Residue replacements in a minibinder against a Rhodococcus DUF3263 domain-containing protein

Target sequence: MSISNTRDHDIIAFAQVWAPFGGGNAEDIFVRFGVPPRRYFARLAAILEDSEPAGINPHQLRVMRDVCGARLSQHGNTLRT

Starting binder sequence: SDGSGRWAAFHEAVKNEPEFQAIKREAQREARELTRRFRRSKGRSLKDYEREMRDIQIRALEKMLEIAESDEEREVIREYMELLRSLD

Folding the sequences together gives this model.
């Protein structure tokens, strides 16, 4: 089941406030969204790529994208040894 | 403003400076403990949990504000604090 469009707003708001702290922890993400962090950050990446979310300034978007990329590398990268 | 100097400088400071890193790590630890307590508890609302989480982030930003060395850093920190408060 994909996250609904009404949930996209919540995904973005969470990412905004956690960006200074590295994007939020996996347990909190599961409590709030019911998904593992890889799915959360994959959805966030899609939202940030596909649209310009209202009320978010360009430098916050850049930071959020950077955090998203780092977290996806951390959670989904098969190159780790 | 447009995502240049001051925003980048703050995020680099949190990434690289030991005092900012210590504050960030403490907040992350407190957040994990709050989530653990919430999962064990009965009857606590998600709204109360989210408010307590925001309080952890605000306290961390207040500590960062105390150690910030420039007005630009303080402005960014205050903007994040206002953003968190707007989510009530």
């Amino acid at each position: 089941m994909s996250i609904s469009n009404t949930r996209d707003h919540d995904i973005i708001a969470f990412a905004q406030v956690w960006a200074p702290f590295g994007g939020g922890n996996a347990e909190d993400i599961f409590v709030r969204f019911g998904v593992p962090p890889r799915r959360y950050f994959a959805r966030l990446a899609a939202i940030l790529e596909d649209s310009e979310p209202a009320g978010i300034n360009p430098h916050q978007l850049r930071v959020m994208r950077d955090v998203c990329g780092a977290r996806l590398s951390q959670h989904g990268n098969t190159l780790r040894t | 403003s447009d995502g240049s100097g001051r925003w980048a400088a703050f995020h680099e400071a949190v990434k690289n400076e030991p005092e900012f890193q210590a504050i960030k790590r403490e907040a992350q630890r407190e957040a994990r403990e709050l989530t653990r307590r919430f999962r064990r508890s009965k009857g606590r609302s998600l709204k109360d949990y989210e408010r307590e989480m925001r309080d952890i982030q605000i306290r961390a930003l207040e500590k960062m504000l105390e150690i910030a060395e420039s007005d630009e850093e303080r402005e960014v920190i205050r903007e994040y604090m206002e953003l968190l408060r707007s989510l009530d």

All structures and binding outcomes here are predictions from modeled complexes, not measurements.

1. Q: The best design so far is the parent sequence. Does Gly3Tyr + Tyr49Lys bind at least as well? A: No, it is predicted to fall far short. In the binder, Gly3 on helix 1 only grazes target His59, while Tyr49 on helix 3 hydrogen-bonds to target Asp28 and rests against Val31. The variant has no reliable modeled placement. Losing the aromatic ring may matter, but this trial cannot separate the two replacements.

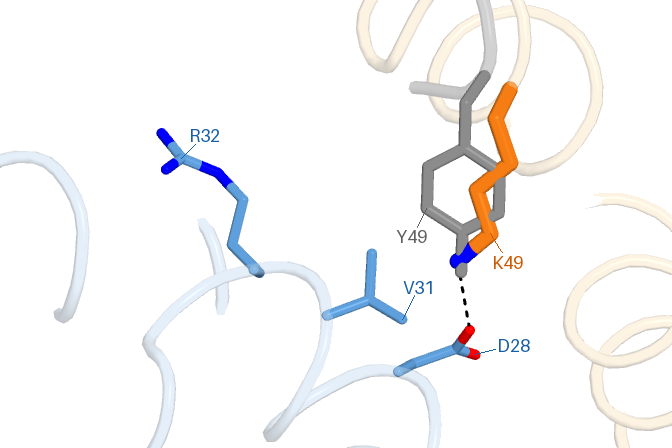
Tyr49Lys near target Asp28, Val31 and Arg32, with the old side chain gray, the new one orange and target residues blue. Here and below, any dashes link polar atoms that lie close in one sampled model; the text follows the consensus of the predictions, so the two can differ.

2. Q: Does Leu61Ser make the binder stick better to the target? A: No, predicted binding becomes much worse. Leu61 on helix 3 lies against target Phe21, which the small, polar serine hardly reaches. Binder Trp7 also loses target His59. New contacts, from binder Arg32 to target Glu27 and binder Tyr80 to target Val17, do not compensate. Phe21 appears to need a substantial nonpolar neighbor here.

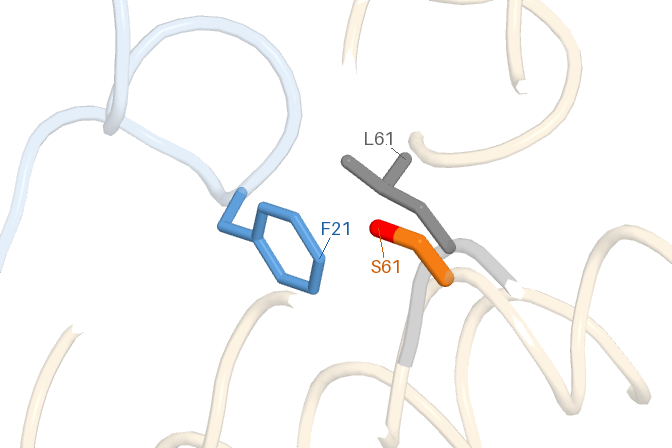
Leu61Ser beside target Phe21.

3. Q: Is Lys24Leu + Leu83Lys likely to improve, impair or maintain binding? A: It is predicted to impair it severely. On helix 2, leucine at position 24 meets target Phe21 as lysine did, though binder Ala27 loses that ring. On helix 4, Leu83 sits against target Gln16 and Val17, which lysine only brushes. Trading nonpolar packing for a charged side chain is a plausible cost, although neither replacement is tested alone.

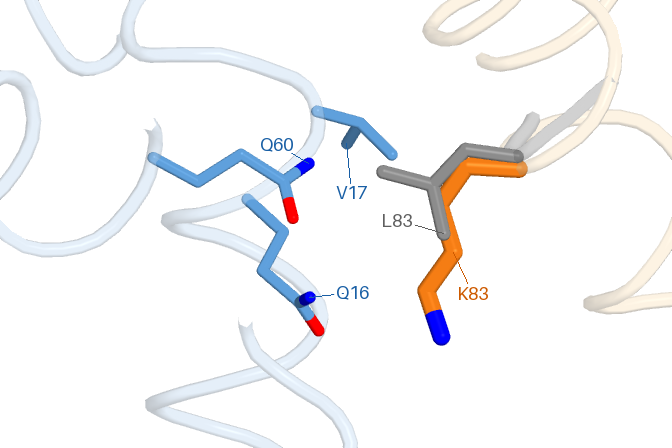
Leu83Lys near target Gln16, Val17 and Gln60.

4. Q: Consider Lys24Met + Met53Trp. Does it raise, lower or preserve binding? A: It lowers predicted binding sharply. In the parent sequence, Lys24 touches target Phe21, and Met53 on helix 3 fits against target Trp18 and Asp28. The variant settles into no dependable complex. A rigid tryptophan may be too bulky where flexible methionine fits, but the change at position 24 could also contribute.

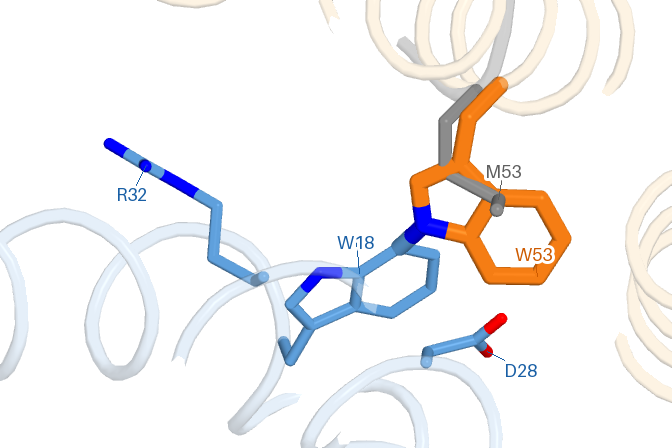
Met53Trp near target Trp18, Asp28 and Arg32.

5. Q: How would you characterize the outcome of Leu46Tyr? A: Predicted binding is greatly impaired. Leu46 on helix 3 makes only glancing contact with target Val31. A longer aromatic side chain could in principle reach farther, yet the variant has no trustworthy placement in this background. The contacts do not explain the loss.

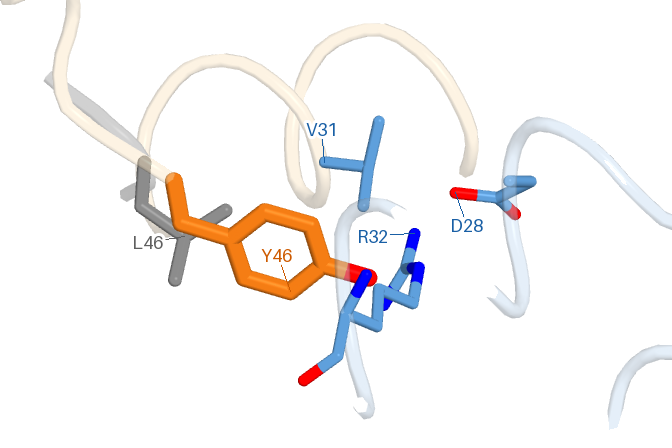
Leu46Tyr, overlaid on the parent sequence's pose, near target Asp28, Val31 and Arg32.

6. Q: Suppose His11Thr + Gln57Trp is introduced. What happens to binding? A: Predicted binding decreases steeply. His11 on helix 1 contacts target Pro20 and Val63. Gln57 on helix 3 hydrogen-bonds to the backbone of target Val17 while lying against Trp18 and Phe21. The variant cannot be placed with confidence. Threonine shortens one side chain and tryptophan puts a large ring where an amide fitted, so either could be responsible.

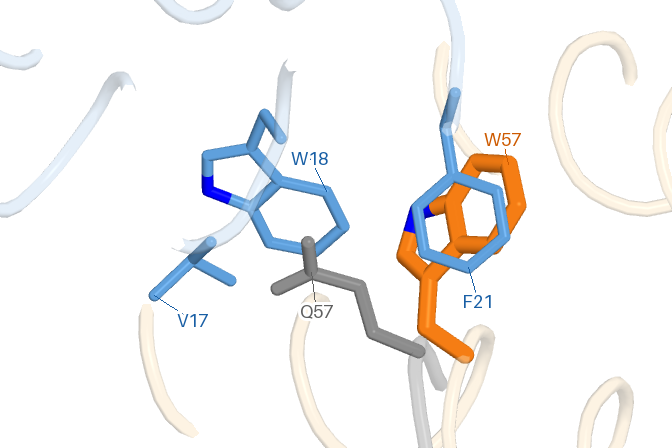
Gln57Trp near target Val17, Trp18 and Phe21.

7. Q: Does Tyr49His + Tyr80Lys at least match the parent sequence? A: No, the prediction puts it far below. Binder Tyr49 meets target Asp28 and Val31, and Tyr80 on helix 4 rests on target Pro20, a common pairing of aromatic and proline rings. No convincing complex emerges. Histidine is shorter than tyrosine and lysine has no ring, so both could give up packing, in unknown shares.

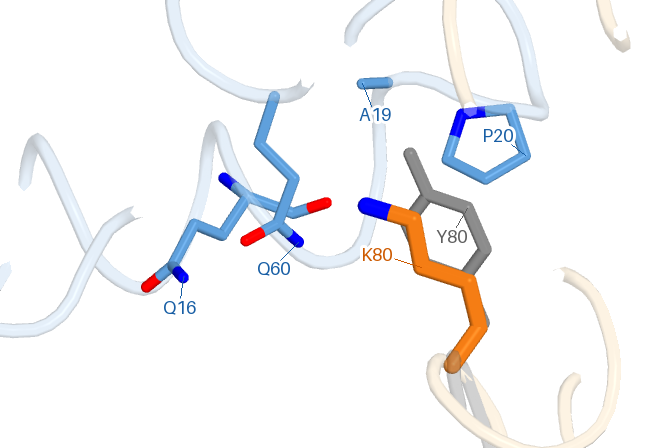
Tyr80Lys, overlaid on the parent sequence's pose, near target Gln16, Ala19, Pro20 and Gln60.

8. Q: In your view, does Gln28His + Ala31Leu help the binder hold the target? A: No, it makes predicted binding worse. Both positions are on helix 2. Histidine keeps the hydrogen bond from Gln28 to the backbone of target Phe21, packs against that residue and also bonds to target Asn25. Leucine presses on target Trp18, which Ala31 only skims, and binder Thr35 gains a hydrogen bond to target Asp28. These added contacts do not account for the decline, a reminder that a busier interface need not be a better one.

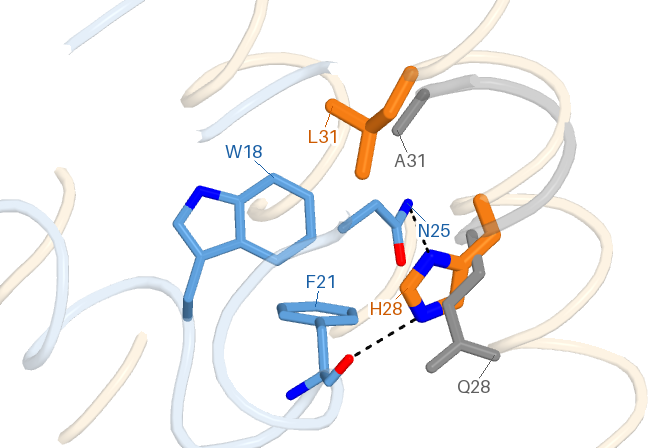
Gln28His + Ala31Leu near target Trp18, Phe21 and Asn25.

9. Q: What is your estimate for His11Ala: improved, impaired or maintained binding? A: It is predicted to be heavily impaired. Alanine removes the ring that binder His11 sets against target Pro20 and Val63, and the model finds no reliable bound arrangement. Because this replacement is made alone, it suggests that helix 1 needs more than a methyl group here.

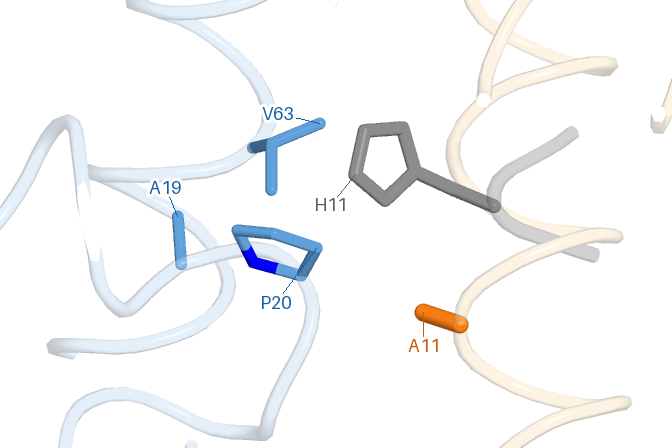
His11Ala near target Ala19, Pro20 and Val63.

10. Q: Take Tyr49Pro. Does binding rise, fall or hold? A: It falls a long way in the prediction. Proline offers neither the ring that binder Tyr49 lays on target Val31 nor the hydroxyl that bonds to Asp28, and the variant's placement is uncertain. Beyond the likely loss of packing, proline lacks a backbone NH and may distort helix 3.

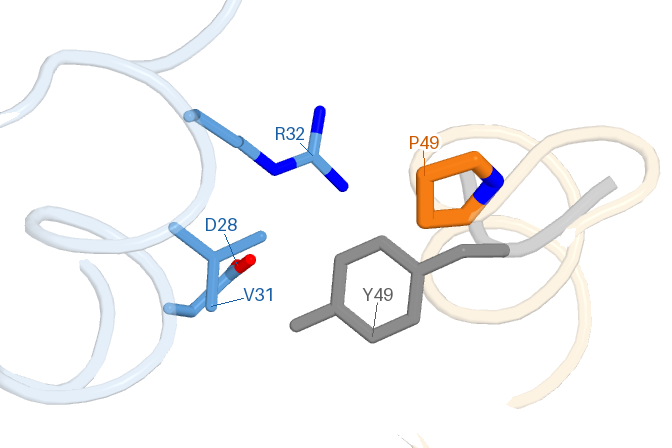
Tyr49Pro, overlaid on the parent sequence's pose, near target Asp28, Val31 and Arg32.

11. Q: How does Thr35Ser fare? A: Predicted binding improves. Serine on helix 2 stays against target Glu27, as threonine did, while the neighboring binder Arg36 now packs against Glu27 and forms a salt bridge with it. Removing threonine's methyl group may give these opposite charges room to pair. Thr35Ser is carried forward into the parent sequence.

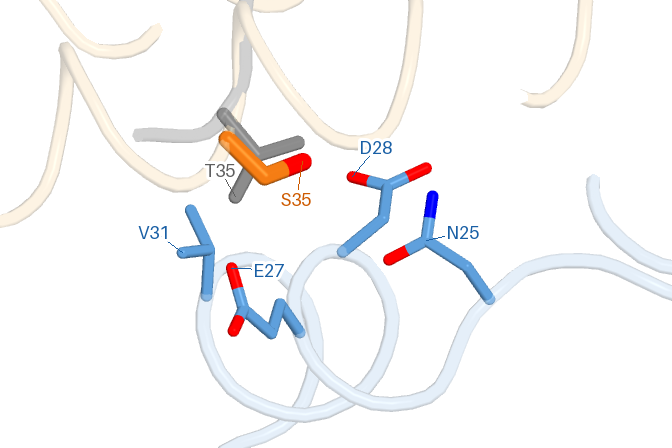
Thr35Ser near target Asn25, Glu27, Asp28 and Val31.

12. Q: If Gln28Phe + Leu84Gln goes in, what happens to binding? A: It is predicted to decrease. Phenylalanine at binder position 28 contacts target Trp18, Phe21 and Asn25 but cannot make glutamine's hydrogen bond to the Phe21 backbone. On helix 4, glutamine still meets target Val17, though it is more polar than Leu84. Binder Met64 and Leu87 gain target Phe21 and Ala13, respectively, while binder Ser4, Phe10 and Ala27 lose their links to target His59, Pro20 and Phe21. The binder seems to sit differently, and either replacement could be the cause.

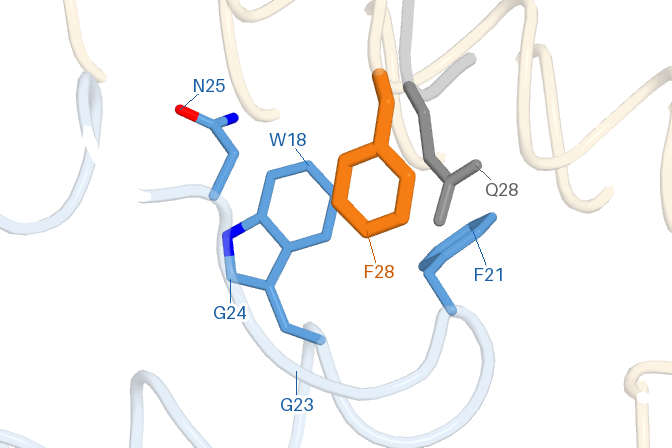
Gln28Phe near target Trp18, Phe21, Gly23, Gly24 and Asn25.

13. Q: The parent sequence sets the bar. Does Ala27Ile clear it? A: No, it is predicted to miss by a wide margin. Isoleucine on helix 2 touches target Phe21, as alanine did. Binder Met64 gains target Phe21 and binder Tyr80 gains target Gln60, but binder Arg36 stops packing on target Glu27, and binder Tyr49 and Met53 both lose target Asp28. The branched side chain may overfill a snug space and shift the helices.

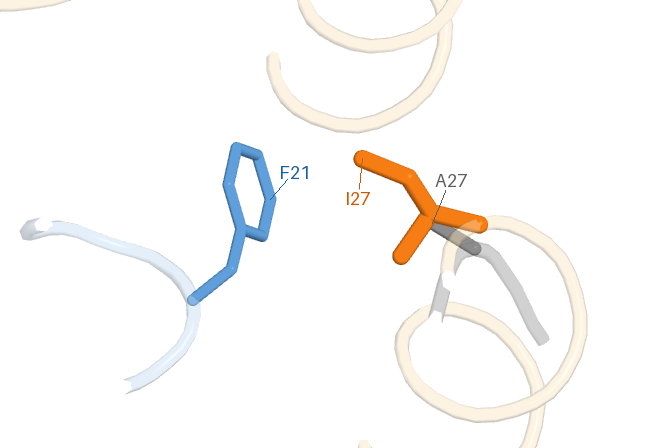
Ala27Ile beside target Phe21.

14. Q: Does Tyr49Lys on its own tighten binding? A: No, predicted binding is far weaker. Binder Tyr49 contacts target Asp28 and Val31, whereas the lysine variant yields no credible complex. Although lysine could in principle pair with the acidic Asp28, a flexible charged chain probably cannot substitute for the broad ring against Val31.

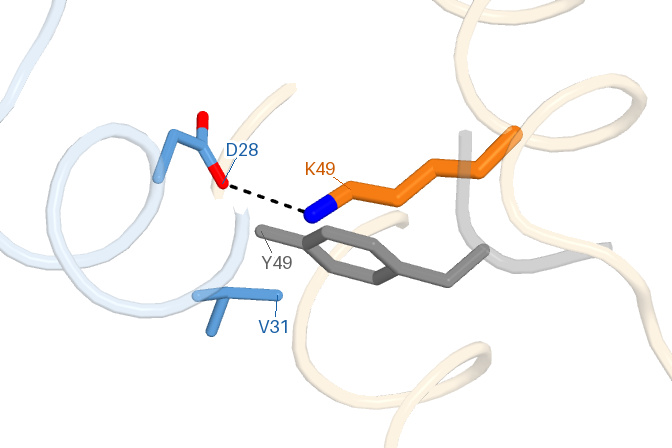
Tyr49Lys near target Asp28 and Val31.

15. Q: Would you expect Phe10Trp + Tyr49Val to improve, impair or maintain binding? A: The model expects a large impairment. Phe10 on helix 1 rests against target Pro20, and binder Tyr49 reaches target Asp28 and Val31. The variant lacks a well-defined position on the target. Tryptophan may crowd the proline, while valine is nonpolar but short. The result fits the other replacements of Tyr49 without isolating this one.

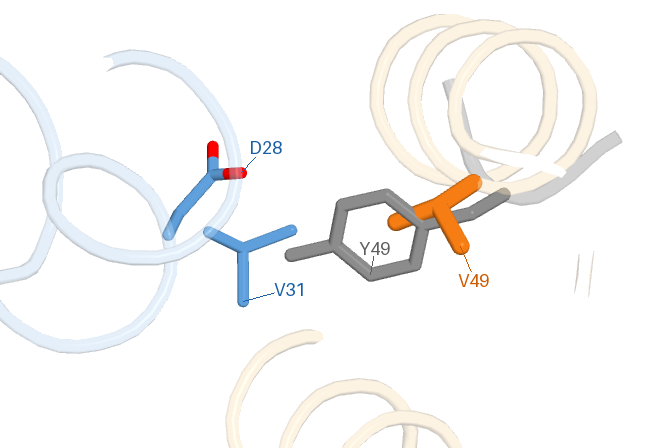
Tyr49Val, overlaid on the parent sequence's pose, near target Asp28 and Val31.

16. Q: Consider Arg39Leu + Leu46Tyr. Is binding raised, lowered or preserved? A: Predicted binding is raised. Arg39 on helix 2 touches target Val31, while leucine covers both Phe30 and Val31. Tyrosine at binder position 46 now lies firmly against Val31 too, plausibly enclosing this nonpolar patch. Binder Gln28 gains a backbone hydrogen bond to target Asn25, and binder Arg32 meets Asn25 and forms a salt bridge with target Glu27. In exchange, binder Tyr49 and Met53 lose target Asp28, and binder Glu50 loses its salt bridge to target Arg32.

Leu46Tyr fared badly in trial 5, without Ser35 or Leu39, so its effect appears to depend on its surroundings. Arg39Leu is never tried alone, and the credit belongs to the pair. Both replacements join the parent sequence.

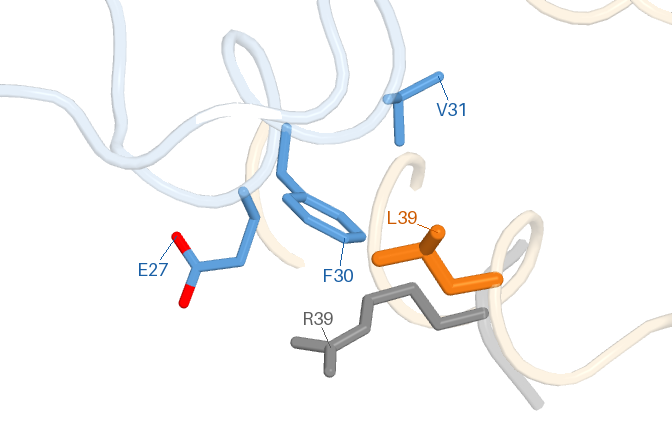
Arg39Leu near target Glu27, Phe30 and Val31.

17. Q: How would you describe the effect of Glu12Asp? A: Predicted binding is essentially unchanged. Neither side chain at this helix 1 position keeps a lasting contact with the target, and both are acidic, which probably explains the small effect. The parent sequence keeps Glu12.

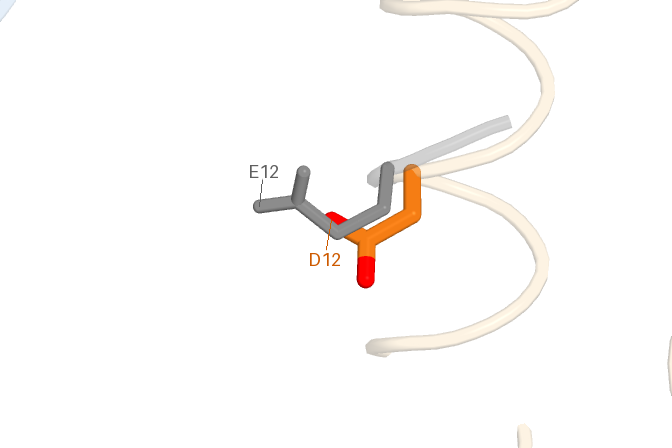
Glu12Asp, with no target residue close enough to be drawn.

The best design overall carries Thr35Ser + Arg39Leu + Leu46Tyr. It is predicted to bind better than the starting design, with a confidently modeled interface.

Final binder sequence: SDGSGRWAAFHEAVKNEPEFQAIKREAQREARELSRRFLRSKGRSYKDYEREMRDIQIRALEKMLEIAESDEEREVIREYMELLRSLD

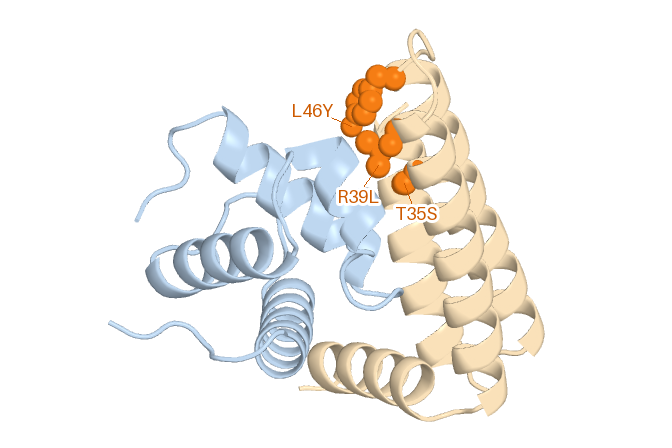
The whole final complex, with the target pale blue, the binder pale orange and the side chains that differ from the start as orange spheres.

The predictions favor a close fit around target Trp18 and Phe21. On the binder, that means a small Ala27 and a larger nonpolar Leu61, supported by Lys24, Ala31, Met53 and Ala60, with Gln28 and Gln57 hydrogen-bonding to the target backbone. Binder Phe10 and Tyr80 set rings against target Pro20, binder Trp7 meets target His59 and Gln60, and binder His11 covers target Val63. Binder Leu83 and Leu84 supply nonpolar contact with target Val17.

Around target Phe30 and Val31, the predictions favor nonpolar and aromatic cover from binder Phe38, Leu39, Tyr46 and Tyr49. The ring of Tyr49 seems more important than its hydrogen bond, which the best design lacks. Target Glu27 suits positive partners, binder Arg32 and Arg36, beside a small Ser35 that hydrogen-bonds to target Asp28 in the final model.

The predictions disfavor shrinking binder His11 to alanine or Leu61 to serine, enlarging Ala27 to isoleucine, giving up Tyr49, and introducing Tyr46 alone into the starting design. Larger side chains at binder positions 28, 31, 53 and 57 also call for caution, though they were tried only in paired replacements.